Substitutions in a nanobody against a bacterial UBC core domain-containing protein

The starting design is a nanobody (VHH) modelled against a bacterial UBC core domain-containing protein, which it meets with both its CDR loops and its framework.

Target: MYQSPRMLRLEEDYRSIQELIKKSKFITFEAFGNPPERYIVTYTCRGIKLDALSKKIIPTNFHQVEIYLPTTYPRVKPNLEWLTFIYHPNIGSNRHVCLGGWAPSETLDRLCVRLGEMIQYKNYDEFDSLNVSAATWALQNKDKLPIDTRQLEENKVDMGNPYEVKFS

Starting nanobody: QGQLVESGGGLVQPGGSLRLSCADAGDITDNYTMAWYRQAPGKERELVARILGDNVLYYADFVKGRFTISRDNAKSTLYLQMNSLKPEDTAMYYCARWGVDDPDEDYWGQGTRVTVSA

In silico complex, binder last:
């Protein structure tokens, strides 16, 4: 049965993110379309935000981004809209996200891991910033960044389960 | 209390129901997520459902509509209500907890076996 190249890529992306969540303690998603072309990705991991009332930088553990795969994708990068409050150099108050480099070979699962690494400040660029105050703060406060020692994607299938029987 | 204990597994006929419990989950708060995973013989472990506080975050496509994840904060217990069970639901079912601030608060239960056969 005929499928367009776009439909094949969209199906590949859907399979990739389904596999990702099997190996992640932190990432889930909701997908829209058949095959999906719009996703809401949820991260339950360490991050920071600027609290509107206290003006303090405080922790936040719930993050959502909307990812839209436009008609010209993967020749062009996905459209991203950050849905929750976050304090990060590369995510602006207008909800726009600076991805830096992106290539057509980057599948959705790799993008989702990279976005999670941004939340945790494992991946940020203070020189290409959408939020100058966050960039300045991060340079001055490297010891306070919300880096988590746990991987967003576990390399091992068992995710550290001591009760799982392993085979050689 | 850093040990999750599952119960409620067993042998059931196709179309039957079971309710899995995950006891002694500690103080169930919005500071970490709870999940059910399963592993069928010879297959990779897969996520069944995930919840944060009272917010259900995910159901897998293969179980959506038949299973319901829930929690009872007063009893520090996570539940998985499983209805309309099928032979392919046969697996070891694990409860898990992922702490936000400390990996030493990440716990797995020992699992409870579900067998669905005639």
């Amino acid at each position: 049965m005929y499928q367009s190249p776009r439909m094949l890529r969209l199906e590949e992306d859907y399979r990739s993110i389904q596999e990702l969540i099997k190996k992640s303690k932190f990432i889930t998603f909701e997908a829209f379309g058949n095959p999906p072309e719009r996703y809401i990705v949820t991260y339950t991991c360490r991050g920071i935000k600027l609290d509107a009332l206290s003006k303090k930088i405080i922790p936040t553990n719930f993050h959502q981004v909307e990812i839209y795969l436009p008609t010209t994708y993967p020749r062009v990068k996905p459209n991203l809209e950050w849905l929750t409050f976050i304090y990060h150099p590369n995510i602006g108050s207008n909800r726009h996200v600076c991805l830096g480099g992106w290539a057509p070979s980057e599948t959705l699962d790799r993008l989702c891991v990279r976005l999670g690494e941004m939340i945790q400040y494992k991946n940020y660029d203070e020189f290409d910033s959408l939020n100058v105050s966050a960039a300045t703060w991060a340079l001055q406060n490297k010891d306070k960044l919300p880096i988590d020692t746990r991987q967003l994607e576990e390399n091992k299938v068992d995710m550290g389960n001591p009760y799982e029987v392993k085979f050689s | 209390q850093g040990q999750l204990v599952e119960s409620g597994g067993g042998l059931v006929q196709p179309g039957g129901s079971l309710r899995l419990s995950c006891a002694d989950a500690g103080d169930i708060t919005d500071n970490y997520t709870m999940a059910w995973y399963r592993q069928a013989p010879g297959k990779e472990r897969e996520l069944v459902a995930r919840i944060l506080g009272d917010n259900v975050l995910y159901y897998a496509d293969f179980v959506k509509g038949r299973f319901t994840i829930s929690r009872d904060n007063a009893k520090s217990t996570l539940y998985l209500q499983m209805n309309s069970l099928k032979p392919e639901d046969t697996a070891m079912y694990y409860c898990a907890r992922w702490g936000v601030d400390d990996p030493d608060e990440d716990y797995w239960g020992q699992g409870t076996r579900v067998t669905v056969s005639a």

All structures and binding effects here are computed and would need confirming by experiment. Numbering is sequential along each chain, with no antibody scheme.

In CDR3, Asp106 forms salt bridges with target Lys25 and Arg150, while Trp98 rests against that lysine. From CDR2, Arg50 hydrogen bonds to the target backbone around Lys25. Framework residues, including Tyr37, Tyr94 and Trp108, meet the target loop spanning Met159 to Glu164. Each step modifies the template, meaning the best design so far.

1. Tryptophan 98 and glycine 99 both go to glutamate. The tryptophan lies against target Lys25, and the glycine backbone hydrogen bonds to target Arg150. Following these substitutions, the complex is predicted to be far less stable, so the template stays. No reliable pose emerges. Nearby positive charges apparently cannot compensate for losing the ring, the glycine's flexibility, or both.

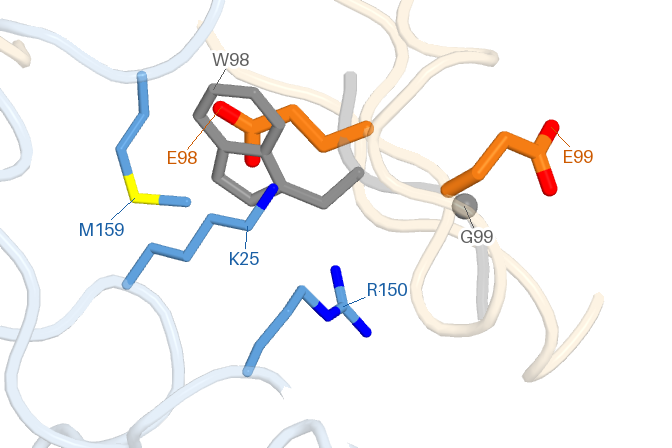
Glutamates 98 and 99 near target Lys25 and Arg150, with old side chains gray, new ones orange and target residues blue. In every panel, a dashed line is a polar contact in that particular model; the discussion ignores those that don't recur across predictions.

2. Aspartate 30 goes to serine in CDR1, and asparagine 55 to arginine in CDR2. Neither original residue touches the target consistently. Computationally, this variant binds far better and becomes the template. Ser30 still makes no steady contact, but Arg55 and binder Leu52 now meet target Phe62, and binder Val100 reaches target Thr44 and Cys45. Arginine often sits well against aromatic rings, though either substitution could be responsible.

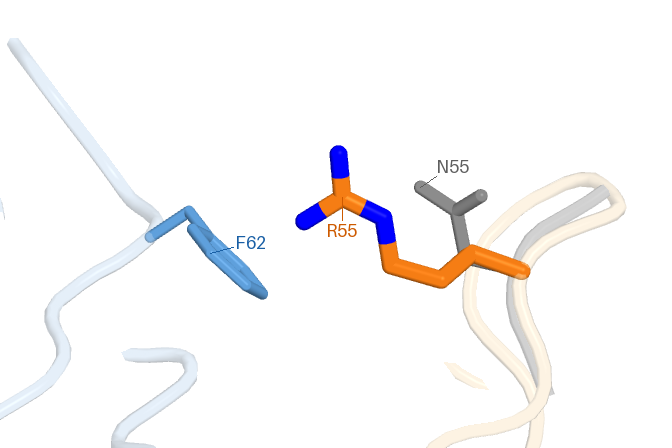
Asparagine 55 to arginine beside target Phe62.

3. Arginine 50 and aspartate 106 both go to glycine. The arginine bonds to the backbone of target Ser24, Lys25 and Ile27, and the aspartate pairs with target Lys25 and Arg150. This is likely a large setback and is dropped. The nanobody cannot be placed with confidence, plausibly because glycine has no side chain to supply either polar anchor.

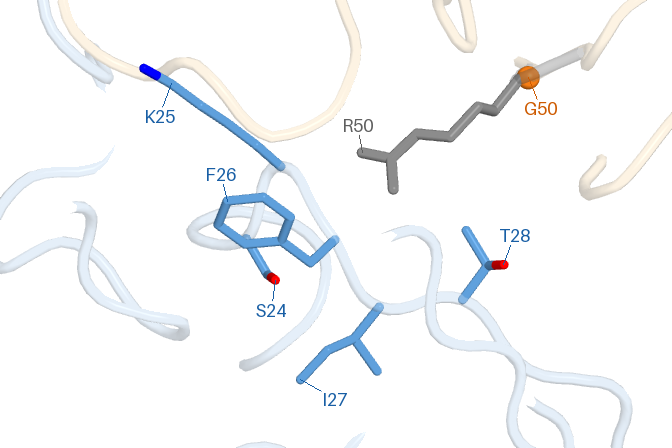
Arginine 50 to glycine, laid onto the template's pose near target Ser24 through Thr28.

4. Tryptophan 98 goes to tyrosine and aspartate 102 to glutamate, both in CDR3. The former leans on target Lys25, and the latter only grazes target Arg150. The modelled complex is much less stable, so neither is kept. Tyr98 still meets Lys25, and Glu102 contacts Arg150 and hydrogen bonds to target Thr149. However, binder Thr33 leaves target Thr44 and binder Arg50 loses its bond to the Lys25 backbone, losses that may outweigh the gains.

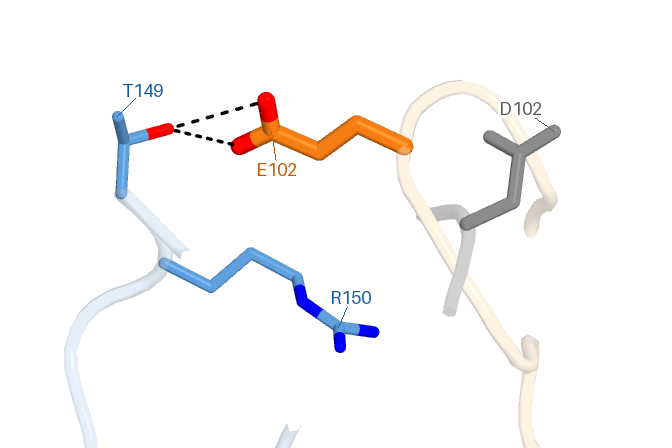
Aspartate 102 to glutamate beside target Thr149 and Arg150.

5. Arginine 50 goes to tyrosine and aspartate 101 to glutamine. Arg50 holds the target backbone around Lys25, while Asp101 in CDR3 touches target Arg46 and hydrogen bonds to target Asn61. Predicted binding is far poorer than the template's, and the pair is discarded. There is no dependable pose to inspect, but tyrosine seems a poor match for backbone carbonyls that arginine can bridge.

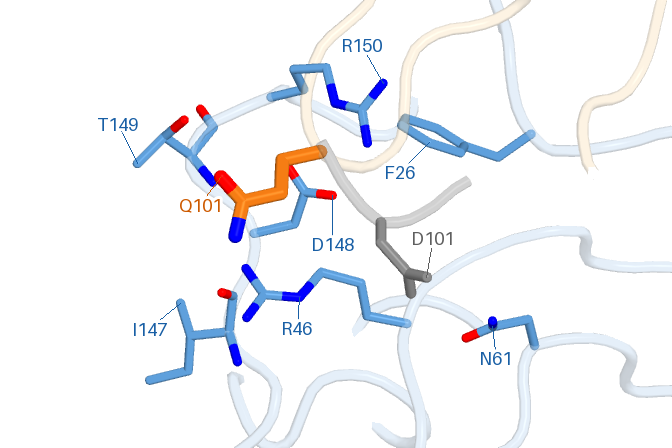
Aspartate 101 to glutamine, laid onto the template's pose near target Arg46, Asn61 and Arg150.

6. Valine 100 goes to leucine. This CDR3 valine sits against target Thr44, Cys45 and Asn61, and its backbone bonds to target Arg150. The substitution is likely an improvement and joins the template. Leucine keeps Thr44 and Asn61 but gives up Cys45 and the backbone bond. It may fill the space better, though the contacts alone do not explain the gain.

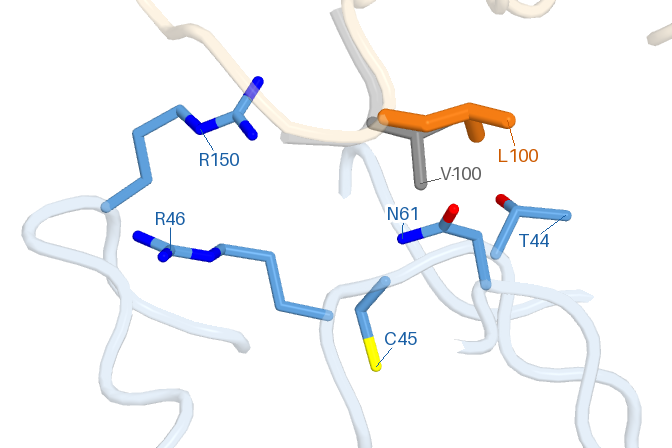
Valine 100 to leucine among target Thr44, Cys45, Asn61 and Arg150.

7. Threonine 33, in CDR1, goes to valine and leucine 100 to proline. Both touch target Thr44, and the leucine also meets target Asn61. The resulting complex is predicted to be far less stable, leaving the template unchanged. Val33 keeps Thr44, while Pro100 loses it and regains the backbone bond to target Arg150. Proline may constrain the loop awkwardly, or the threonine hydroxyl may matter.

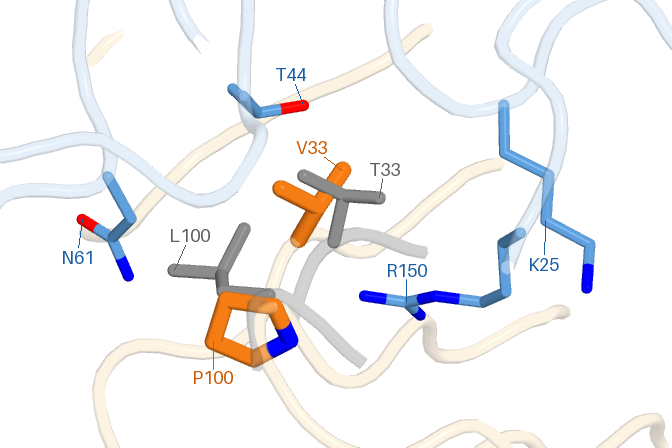
Leucine 100 to proline and threonine 33 to valine near target Thr44, Asn61 and Arg150.

8. Arginine 50 goes to lysine and aspartate 106 to leucine. Arg50 bonds to the backbone of target Ser24 and Lys25, and Asp106 pairs with target Lys25 and Arg150. Computationally, the variant binds far less favorably and is set aside, with no convincing pose. Lysine keeps the charge without arginine's hydrogen bonding geometry, and leucine cannot form salt bridges, so either could be at fault.

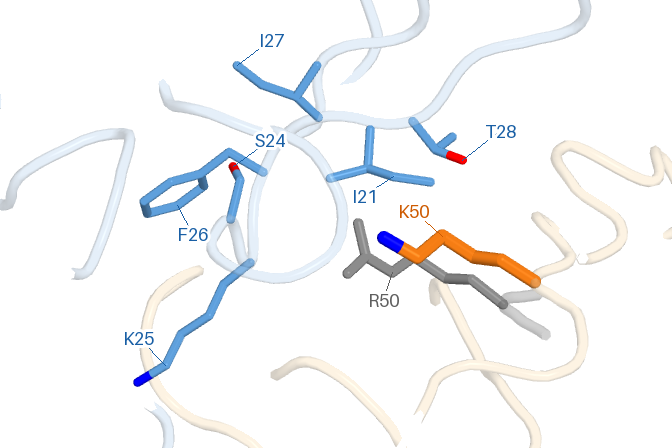
Arginine 50 to lysine near target Ser24, Lys25 and Thr28.

9. Aspartate 101 goes to glutamate and glutamate 105 to lysine, both in CDR3. Asp101 hydrogen bonds to target Asn61, while Glu105 has no lasting contact. The pair is likely an improvement, and both enter the template. Glu101 now lies against target Arg46, and Lys105 still has no steady partner. The longer acid may suit that arginine, although the charge reversal could contribute indirectly.

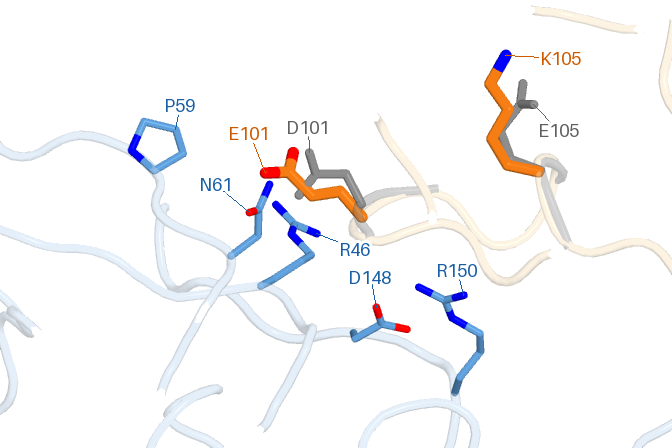
Aspartate 101 to glutamate and glutamate 105 to lysine, with target Arg46, Asn61 and Asp148.

10. Threonine 33 goes to valine and glutamate 101 back to aspartate. They touch target Thr44 and Arg46, respectively. After these substitutions, predicted stability falls sharply, and the template stands. Val33 retains Thr44, and Asp101 bonds to target Asn61 and, through its backbone, Arg46. Binder Leu52 loses target Phe62. Val33 also featured in step 7, which casts suspicion on it without isolating it.

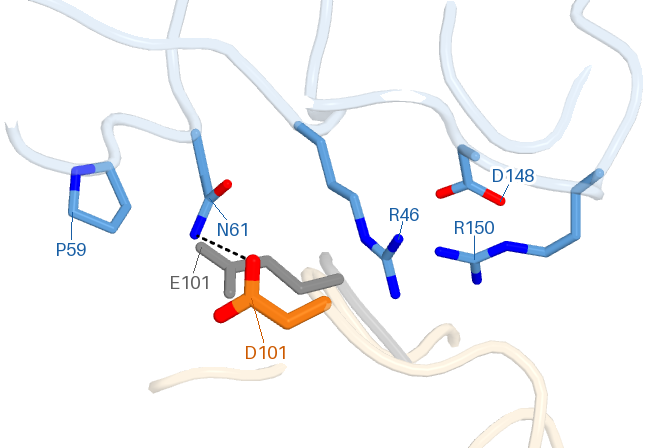
Glutamate 101 to aspartate near target Arg46 and Asn61.

11. Tryptophan 98 goes to phenylalanine and aspartate 106 to glutamate. Trp98 contacts target Lys25 and Met159, and Asp106 bridges target Lys25 and Arg150. Computed binding is much weaker, so neither carries forward. Both new residues keep Lys25, but Phe98 misses Met159 and Glu106 misses Arg150. This suggests that ring size or side chain length matters even when the chemistry is conserved.

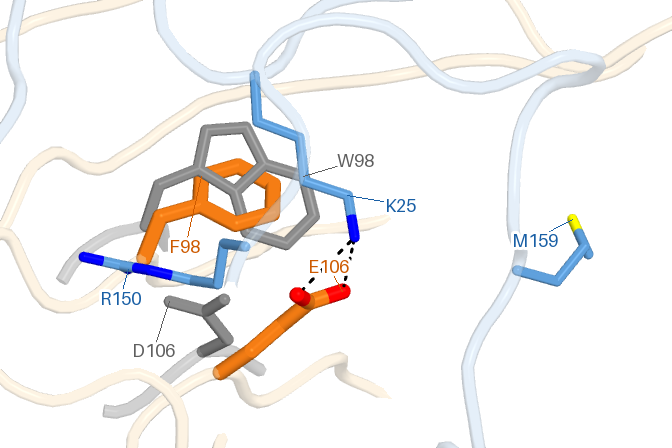
Aspartate 106 to glutamate and tryptophan 98 to phenylalanine near target Lys25, Arg150 and Met159.

12. Threonine 33 goes to asparagine and aspartate 106 to glutamine. The threonine rests on target Thr44, and the aspartate pairs with target Lys25 and Arg150. This is likely a major setback and is not kept. No trustworthy pose is found. Removing the negative charge between those basic residues is a plausible cause, though Asn33 may share the blame.

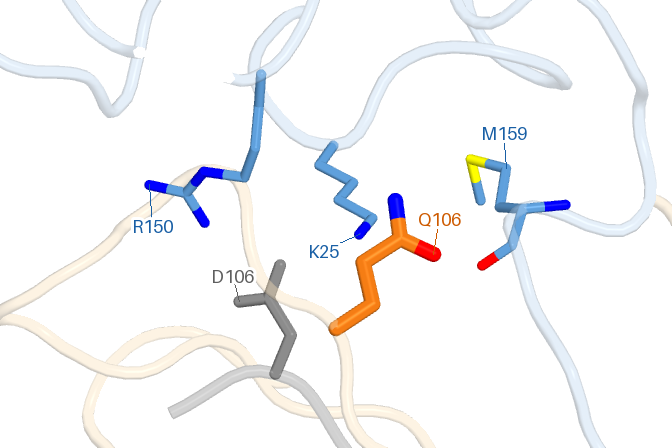
Aspartate 106 to glutamine, laid onto the template's pose near target Lys25 and Arg150.

13. Tyrosine 58 goes to leucine in CDR2, and proline 103 to methionine in CDR3. The tyrosine covers target Ile21, Thr28 and Phe29, and the proline touches target Arg150. The complex is expected to be far less stable, so the template remains. The nanobody shifts, with Leu58 reaching only Ile21 and Met103 making no steady contact. The broad ring, the rigid proline or both probably help seat it.

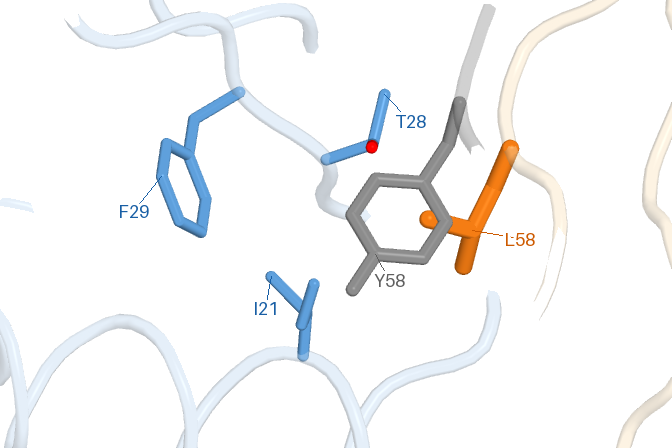
Tyrosine 58 to leucine beside target Ile21, Thr28 and Phe29.

14. Arginine 55 goes to tyrosine and leucine 100 to tryptophan. Arg55 lies on target Phe62, and Leu100 on target Thr44 and Asn61. Computationally, this variant binds far worse and is rejected. Tyr55 keeps Phe62 and bonds to target Gln64, while Trp100 spreads over target Cys45, Arg46, Pro59 and Asn61. Binder Thr33 and Glu101 lose their partners, so the bulky indole may displace useful neighbors.

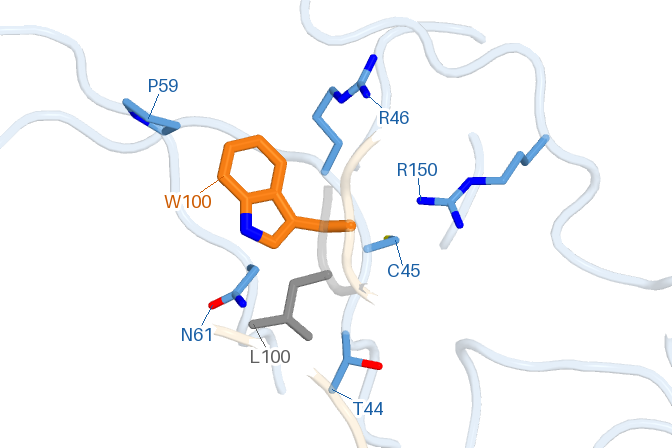
Leucine 100 to tryptophan among target Thr44, Cys45, Arg46, Pro59 and Asn61.

15. Arginine 50 goes to glycine and tyrosine 58 to methionine. Arg50 bonds to the backbone of target Ser24 and Lys25, and Tyr58 covers target Ile21, Thr28 and Phe29. The pair is likely a severe setback and is dropped. The pose becomes uncertain, perhaps because CDR2 loses much of its hold on this patch.

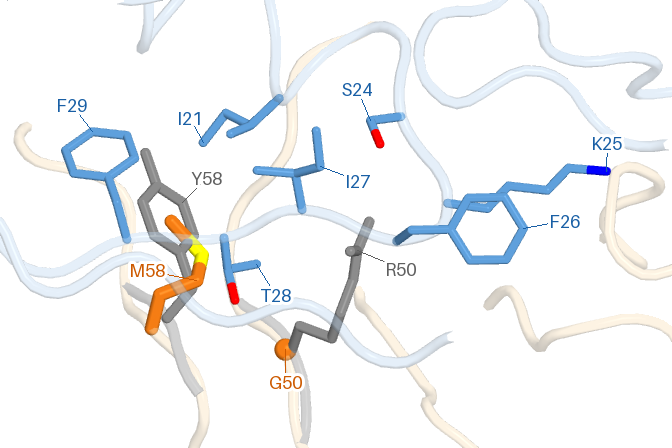
Arginine 50 to glycine and tyrosine 58 to methionine, laid onto the template's pose near target Ile21, Lys25, Thr28 and Phe29.

The best design is the template from step 9, carrying Ser30, Arg55, Leu100, Glu101 and Lys105. It is predicted to bind far better than the start, with a confidently modelled interface.

Final nanobody: QGQLVESGGGLVQPGGSLRLSCADAGDITSNYTMAWYRQAPGKERELVARILGDRVLYYADFVKGRFTISRDNAKSTLYLQMNSLKPEDTAMYYCARWGLEDPDKDYWGQGTRVTVSA

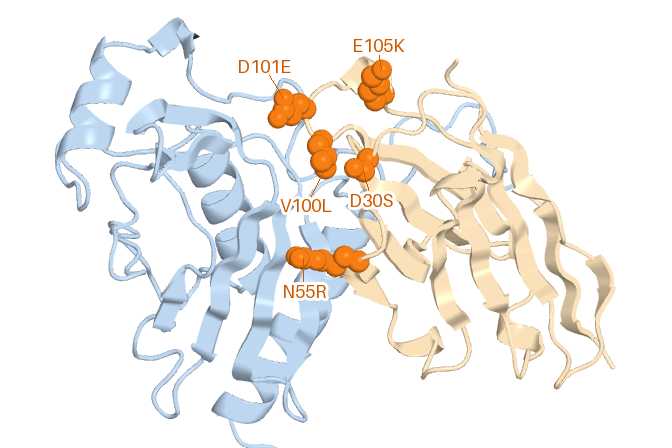
The final complex, with the target pale blue, the nanobody pale orange and side chains that differ from the start as orange spheres.

The predictions favor a binder built around target Lys25 and Arg150, with a short acid at binder position 106 to pair with both, tryptophan at 98 against the lysine, and arginine at 50 to hydrogen bond to the nearby target backbone. They also favor keeping the binder's small Thr33, aromatic Tyr58, and loop-shaping Gly99 and Pro103. The framework aromatics along the target's Met159 loop were never varied.

The preferred additions are arginine at 55 against target Phe62, a medium aliphatic side chain at 100 against target Thr44 and Asn61, and glutamate at 101 beside target Arg46. Only leucine 100 was tested alone, so the other preferences are inferred from pairs. The predictions argue against neutralizing or lengthening binder Asp106, replacing Arg50, shrinking the rings at 58 and 98, or putting proline or tryptophan at 100, even when such variants gain new contacts.